# Design review: a minibinder against a bacterial winged helix-turn-helix regulator

The target is a bacterial winged helix-turn-helix transcriptional regulator.

Target sequence: MKTRENNTPALTREALESAAHCLRTLAHPIRLQIVALLLSDELTVGDLASACQVTPAAASTHLGLMKDRGILRAERRGREVYYLVDETAVSGIIDCLRNRFGQK

Starting binder and first reference: QSKKFEKAAKDAVDSVDKALKRINDSAKDSGSDDSGEVSSEEAEEFQETFKKALDKIAKAMEEDS

In silico complex, binder last:
């Protein structure tokens, strides 16, 4: 409660603009659904397309956009690519979404 | 496509954009330097607005699922 954050960097206008930009990206039903799924699992394009009931092409477009905006990252595992939430780039947003969707 | 979600998303994004504009306008009025640092009071107001906006969008999605 009264404990100061000892490692929190100063907030900048750039950080707030980036957060607003990410919100704009997440303000889409399919993209928000994708992130909600990825809070619990690491999934491929095919997995996400099936779960969200969209084509793999549509899922790939959404994932690419969110990756470009720093919300997600991709990891190659063998012959497949998995998507994960990028907690280092948008931690405040992810914490909020985790509180709403990520309750174990 | 759900009209409730689209309206909630638009309202949420608009509220965050307005908060950011207030911060930018305040910086110009005070003659702040170009470091881009935000006061703790401004940061708290933005974060509260942002959290409410995210919560509104998430709630609208859950109600439509």
């Amino acid at each position: 409660m009264k404990t100061r954050e000892n490692n929190t960097p100063a907030l900048t206008r750039e950080a707030l603009e980036s957060a607003a930009h990410c919100l704009r990206t997440l303000a889409h039903p399919i993209r928000l659904q994708i992130v909600a799924l990825l809070l619990s699992d690491e999934l491929t394009v095919g997995d996400l397309a099936s779960a969200c009931q969209v084509t793999p092409a549509a899922a790939s477009t959404h994932l690419g956009l969110m990756k470009d905006r720093g919300i997600l990252r991709a990891e190659r595992r063998g012959r497949e690519v998995y998507y994960l939430v990028d907690e280092t780039a948008v931690s405040g947003i992810i914490d909020c979404l985790r509180n709403r969707f990520g309750q174990k | 496509q759900s009209k409730k979600f689209e309206k909630a998303a638009k309202d949420a994004v608009d509220s965050v954009d307005k908060a950011l504009k207030r911060i930018n306008d305040s910086a110009k009025d005070s003659g702040s330097d170009d470091s881009g640092e935000v006061s703790s009071e401004e940061a708290e107001e933005f974060q509260e607005t942002f959290k409410k906006a995210l919560d509104k969008i998430a709630k609208a999605m859950e109600e439509d699922s």

All structures here, and the effect of every edit, are computed predictions rather than measurements.

## Q1P + D11E + D34E

Relative to the reference, Q1P + D11E + D34E is predicted to make a better binder. At the binder's N-terminus, Gln1 has no stable partner, whereas Pro1 rests its nonpolar ring against target Pro29. Binder Met61 also reaches Pro29, while binder Ala9 leaves target Ala27.

In the binder's loop, Glu34 now grazes target Arg13, and Glu11 in helix 1 stays off the interface. The proline packing plausibly helps, but no variant isolates it. All three edits enter the reference.

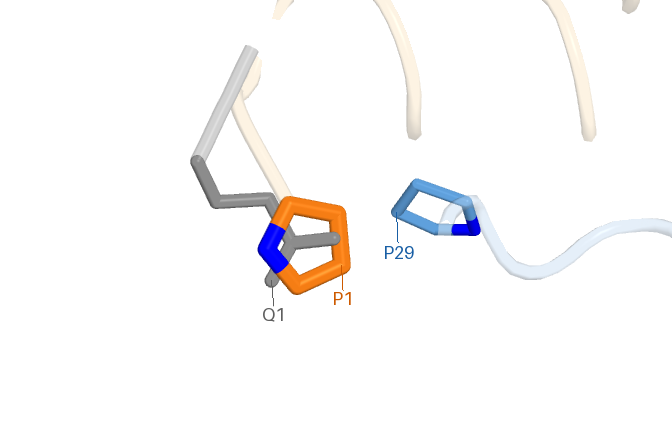
Q1P beside target Pro29, with the old side chain in gray, the new one in orange and the target in blue. These views use one predicted model apiece and draw its polar contacts as dashes; the text counts only contacts that most of the models share.

## S35K + G36A

As long as S35K + G36A is included, the binder is expected to outbind the reference. Both edits lie in the loop. Lys35 brushes target Arg13, where Ser35 has no lasting contact, and Ala36 keeps the glycine's backbone hydrogen bond to that arginine. Binder Asp33 loses its own backbone bond to it.

These contacts do not explain the gain, though replacing glycine may stiffen the loop. The pair is carried forward.

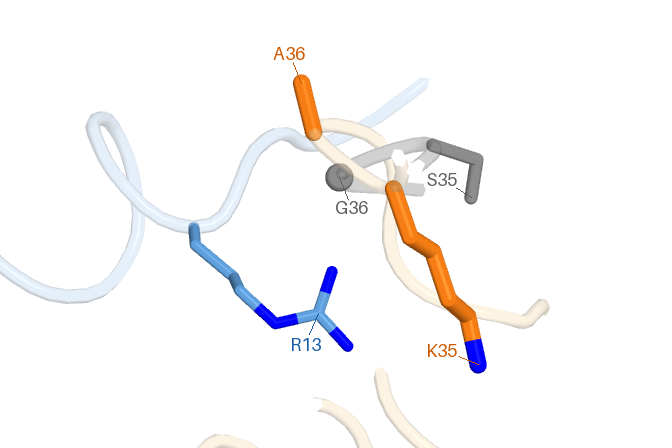
S35K + G36A, shown with target Arg13.

## S32L + A58G

The predicted effect of S32L + A58G on binding is positive. Unlike Ser32, binder Leu32 forms a backbone hydrogen bond to target Arg13. Further along the loop, Asp33 recovers its bond, and the Glu34 backbone pairs with the backbones of target Arg13 and Glu14.

In helix 2, Ala58 sits against target Phe101, while Gly58 only skims target Leu97, Arg100 and Phe101. Better anchoring of the loop is a likely explanation, although the edits cannot be separated. This variant becomes the reference.

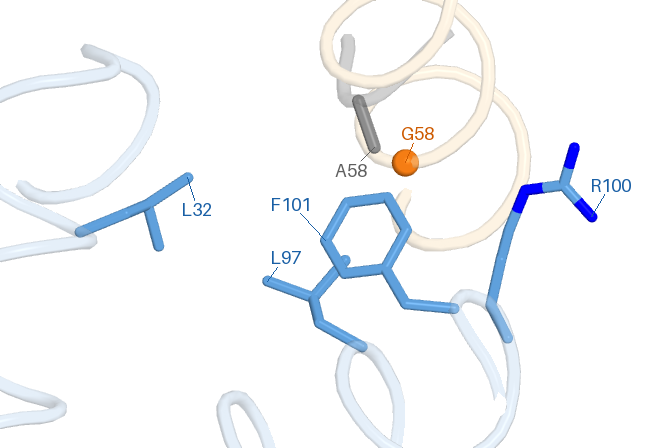
A58G among target Leu32, Leu97, Arg100 and Phe101.

## K35D

Once K35D is introduced, the modelled interaction persists essentially unaltered. Loop residue Lys35 now forms a salt bridge with target Glu14, whereas Asp35 makes only glancing contact with target Thr12 and Glu14. Binder Glu34 also stops packing against Glu14.

Since reversing the charge costs so little, this salt bridge probably adds little. The reference keeps Lys35.

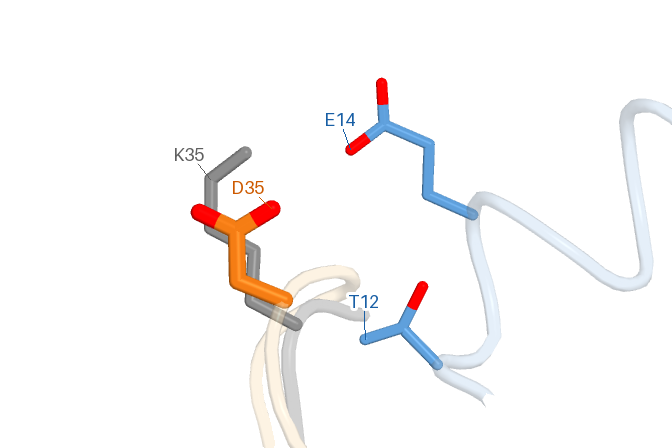
K35D near target Thr12 and Glu14.

## F50L

When F50L is applied, binding is predicted to strengthen. In helix 2, Phe50 lies against target Ala19, Leu23 and Ile93. Leu50 keeps the latter two and exchanges Ala19 for Cys96. One turn along, binder Leu54 gains contact with target Leu23 and Phe101.

Leucine remains hydrophobic but is less bulky, which may let the helix settle more closely on this nonpolar surface. The edit joins the reference.

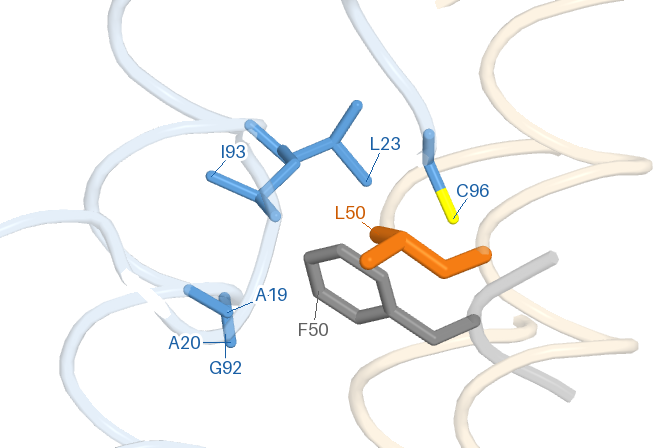
F50L with target Ala19, Leu23, Ile93 and Cys96.

## Q47I

Relative to the reference, Q47I is predicted to make a poorer binder. Gln47 in helix 2 both leans on target Leu11 and hydrogen-bonds to the backbone of target Gly92. Isoleucine keeps the packing but has no amide for the bond, a likely source of the loss.

Elsewhere, binder Lys51 gains target Cys96, but binder Ile23 and Leu54 lose target Arg13 and Ile93 respectively, and binder Glu34 approaches the like charge of target Glu14. Gln47 stays.

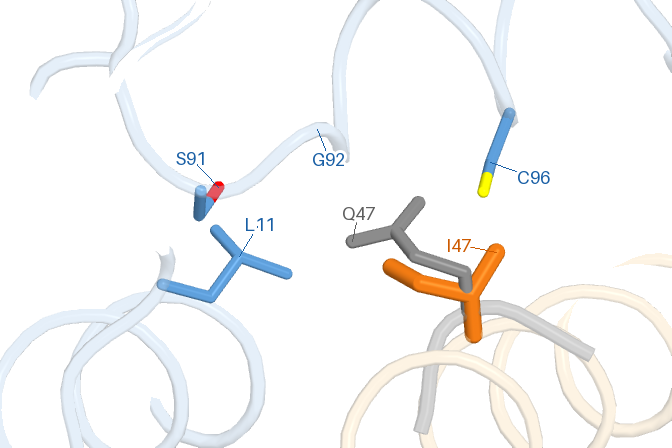
Q47I with target Leu11, Ser91, Gly92 and Cys96.

## I23E + A36L + E62Q

With I23E + A36L + E62Q included, the binder is expected to fall far short of the reference. No reliable bound arrangement emerges, so only the old contacts can be read.

Binder Ile23 in helix 1 rests on target Arg13, loop residue Ala36 bonds to that arginine's backbone, and Glu62 in helix 2 pairs with target Arg100. The variant thus charges a packing residue, enlarges a loop residue and neutralizes a salt bridge partner. Any of these could hurt, and none is kept.

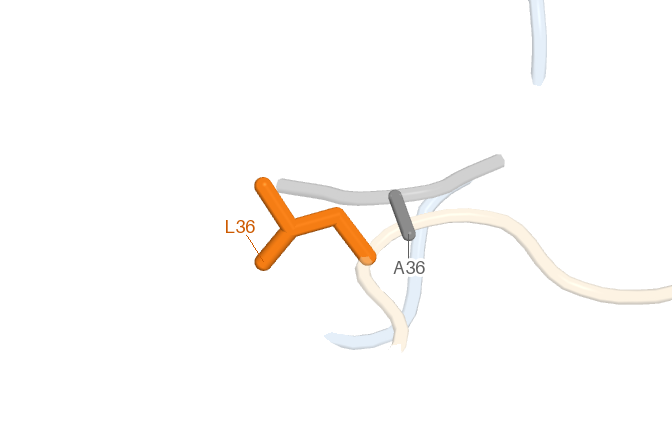
A36L, with no target residue near enough to be drawn.

## F5L + F46R

The computed effect of F5L + F46R on binding is strongly negative, and the binder cannot be placed with confidence. In the reference, Phe5 in helix 1 covers target Ala27, His28 and Pro29, while Phe46 in helix 2 covers target Leu16 and Ala19.

Leucine offers less surface at the first site, and arginine brings a charge to the nonpolar second site. Their shares of the loss are unknown. Both phenylalanines remain.

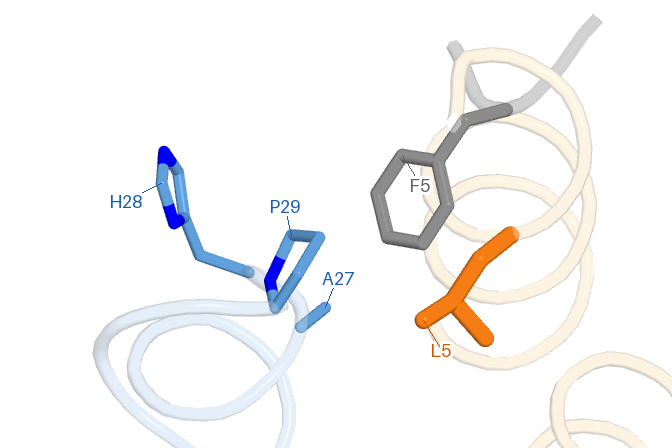
F5L beside target Ala27, His28 and Pro29.

## F46M + L50E + A53E

Once F46M + L50E + A53E is introduced, the predicted interaction weakens sharply, leaving no trustworthy structure of the complex. All three edits lie in helix 2. In the reference, Phe46 meets target Leu16 and Ala19, Leu50 meets target Leu23, Ile93 and Cys96, and Ala53 just reaches target Leu23.

Burying glutamates on this surface would strip water from their charges with little compensation, and losing the aromatic ring may add to the cost. The reference stands.

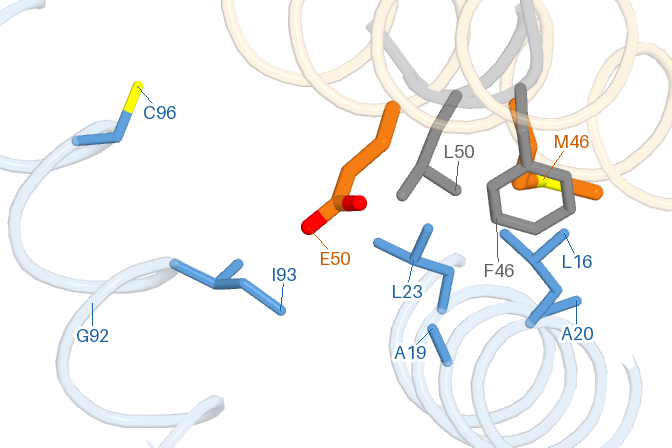
F46M + L50E with target Leu16, Ala19, Leu23, Ile93 and Cys96.

## A36W

When A36W is applied, binding is expected to weaken greatly. Trp36 preserves the alanine's backbone bond with target Arg13, but the neighboring loop lets go. Binder Leu32 and Glu34 lose their backbone bonds to Arg13, and Glu34 also loses its packing there.

New contacts from binder Lys59 to target Arg100 and from binder Glu62 to target Phe101 do not compensate. The bulky indole probably distorts the loop, and Ala36 is retained.

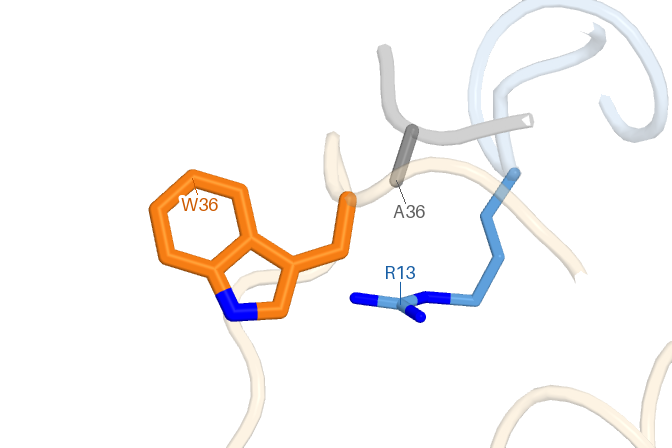
A36W next to target Arg13.

## P1E + A36R + V38Y

Relative to the reference, P1E + A36R + V38Y is predicted to make a far poorer binder, with no dependable placement on the target. Binder Pro1 normally sits on target Pro29, and Ala36 bonds to target Arg13. Loop residue Val38 pairs backbones with target Leu11 while nestling among target Leu11, Arg13 and Leu16.

Crowding of the loop would agree with A36W, although this variant cannot single out a cause. The edits are dropped.

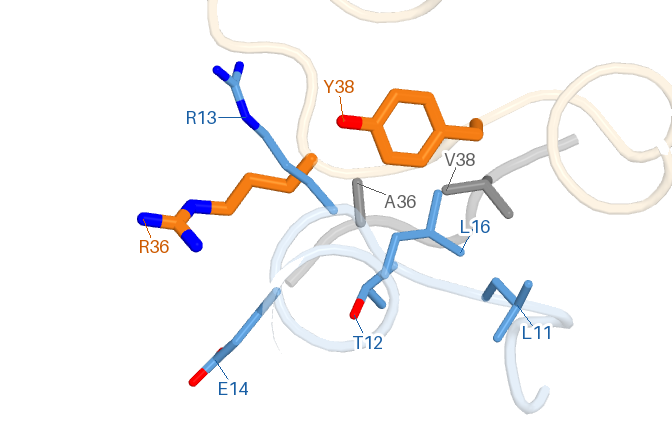
A36R + V38Y with target Leu11, Thr12, Arg13, Glu14 and Leu16.

## A12R + F46V

As long as A12R + F46V is included, the binder is predicted to underperform the reference by a wide margin. Its bound position is too uncertain to show new contacts.

Ala12 in helix 1 lightly touches target Leu23, where a long, charged arginine may fit poorly. Valine at binder position 46 may be too short to cover target Leu16 and Ala19 as phenylalanine does. Neither edit is kept.

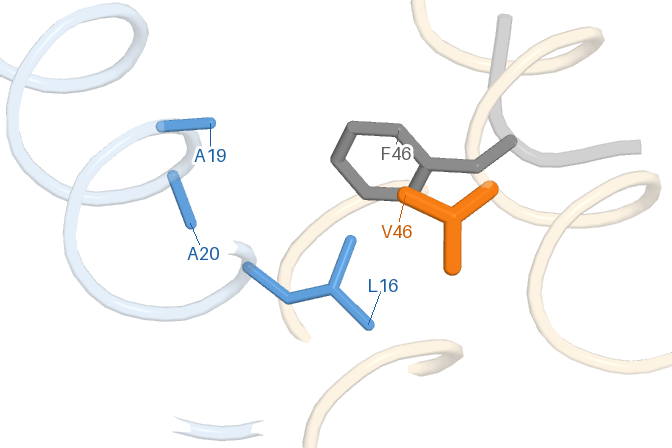
F46V facing target Leu16, Ala19 and Ala20.

## D55Y

The modelled effect of D55Y on binding is strongly negative. Asp55 in helix 2 forms a salt bridge with target Arg100, while the neutral Tyr55 only lies against it.

Binder Ala53, Gly58 and Met61 gain contacts with target Leu23, Arg100 and Gln33 respectively. However, binder Leu54 leaves target Ile93, and target Arg13 loses its packing with binder Glu34 and its bond to Ala36. The charge pair may help hold the whole binder in register. Asp55 stays.

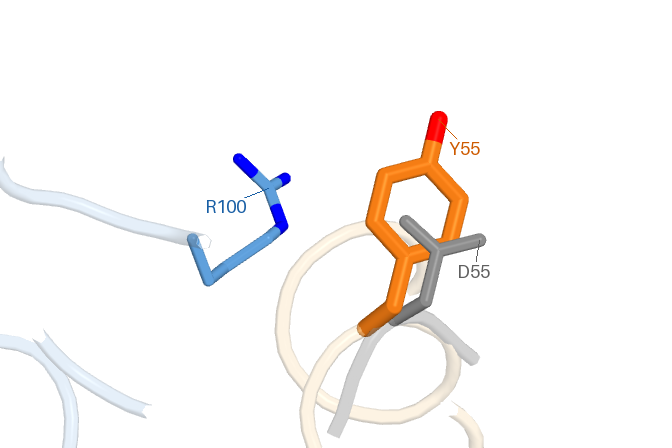
D55Y alongside target Arg100.

## F5W

Once F5W is introduced, the computed interaction weakens. Trp5 in helix 1 contacts target Ala27, His28 and Pro29, just as Phe5 does, and the only contact lost is between binder Ile23 and target Arg13.

The local contacts do not explain the result, though the larger ring could shift the helix. The reference keeps Phe5.

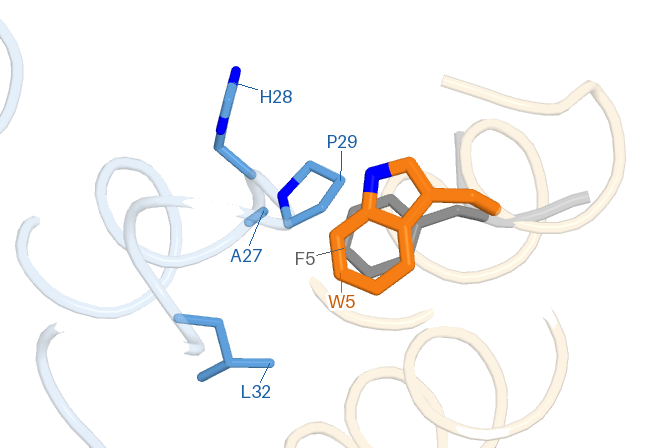
F5W with target Ala27, His28, Pro29 and Leu32.

## A27Y + L50I

When A27Y + L50I is applied, binding is predicted to weaken. Binder Tyr27 in helix 1 rests on target Arg13, as the alanine does. Ile50 keeps target Cys96 but loses target Leu23 and Ile93.

Binder Val13 also leaves target Leu23, and binder Ile23 and Glu34 stop packing against target Arg13, with Ile23 moving to target Leu16. Isoleucine branches nearer the backbone than leucine and may fit less well, but the tyrosine could also contribute. Neither edit is adopted.

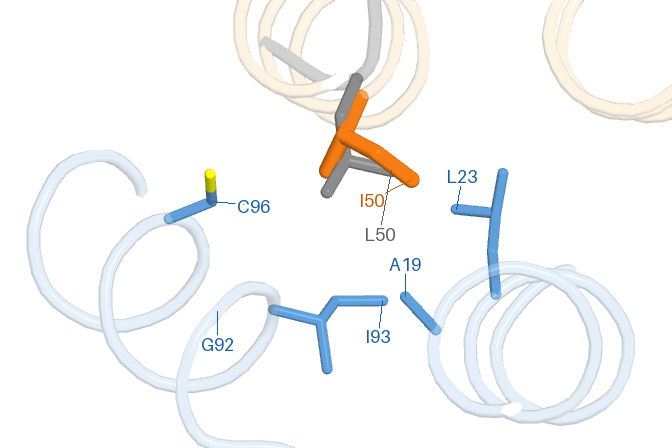
L50I among target Ala19, Leu23, Ile93 and Cys96.

## E62R

Relative to the reference, E62R is expected to make a much poorer binder. Glu62 in helix 2 forms a salt bridge with target Arg100, whereas Arg62 finds no stable partner. Binder Ala36 also loses its bond to target Arg13, and binder Leu54 loses target Phe101.

Replacing attraction with likely repulsion appears costly here, in contrast to the charge reversal in K35D. Glu62 remains.

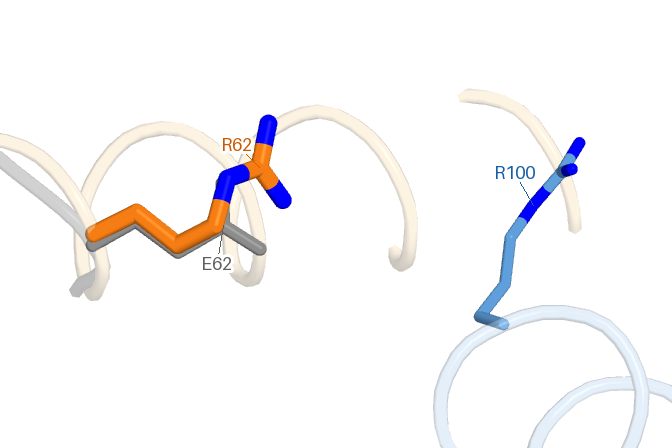
E62R, shown with target Arg100.

## Q1P + D11E + S32L + D34E + S35K + G36A + F50L + A58G

The best design is the reference established by F50L. It is predicted to bind far better than the starting binder, and its interface is modelled with confidence.

Final sequence: PSKKFEKAAKEAVDSVDKALKRINDSAKDSGLDEKAEVSSEEAEEFQETLKKALDKIGKAMEEDS

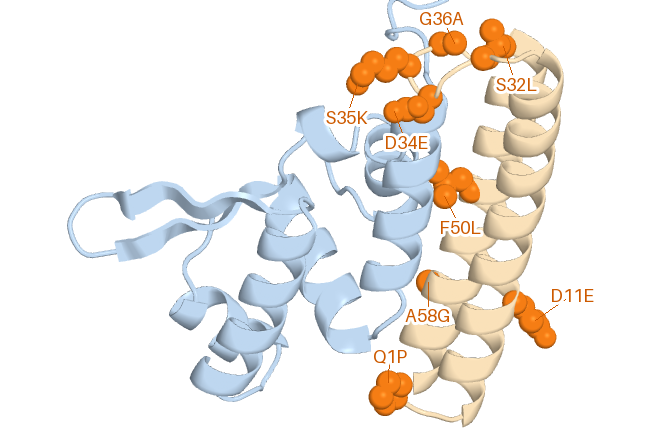
The final complex, with the target in pale blue, the binder in pale orange and the side chains that differ from the start as orange spheres.

## What this target wants from a binder

The predictions favor a closely fitted nonpolar face. Binder Val13, Val16, Leu20, Phe46, Leu50 and Leu54 cover the target surface around Leu16, Leu23, Ile93 and Cys96. Larger is not necessarily better: leucine is preferred to phenylalanine at binder position 50, and phenylalanine to tryptophan at position 5, beside target Pro29. Every variant replacing Phe46 fares much worse, though each carries other edits.

Around that face, the predictions favor acidic residues at binder positions 55 and 62 for target Arg100, and glutamine at 47 for the backbone of target Gly92. Binder Asp17 pairs with target Arg24, but its importance is untested.

The binder's loop holds target Leu11, Arg13 and Glu14 largely through backbone hydrogen bonds. The favored version has a small alanine at 36 and keeps Val38, while position 35 accepts either charge. The changes to avoid are bulk at position 36, charge on the nonpolar face and loss of either acid facing target Arg100.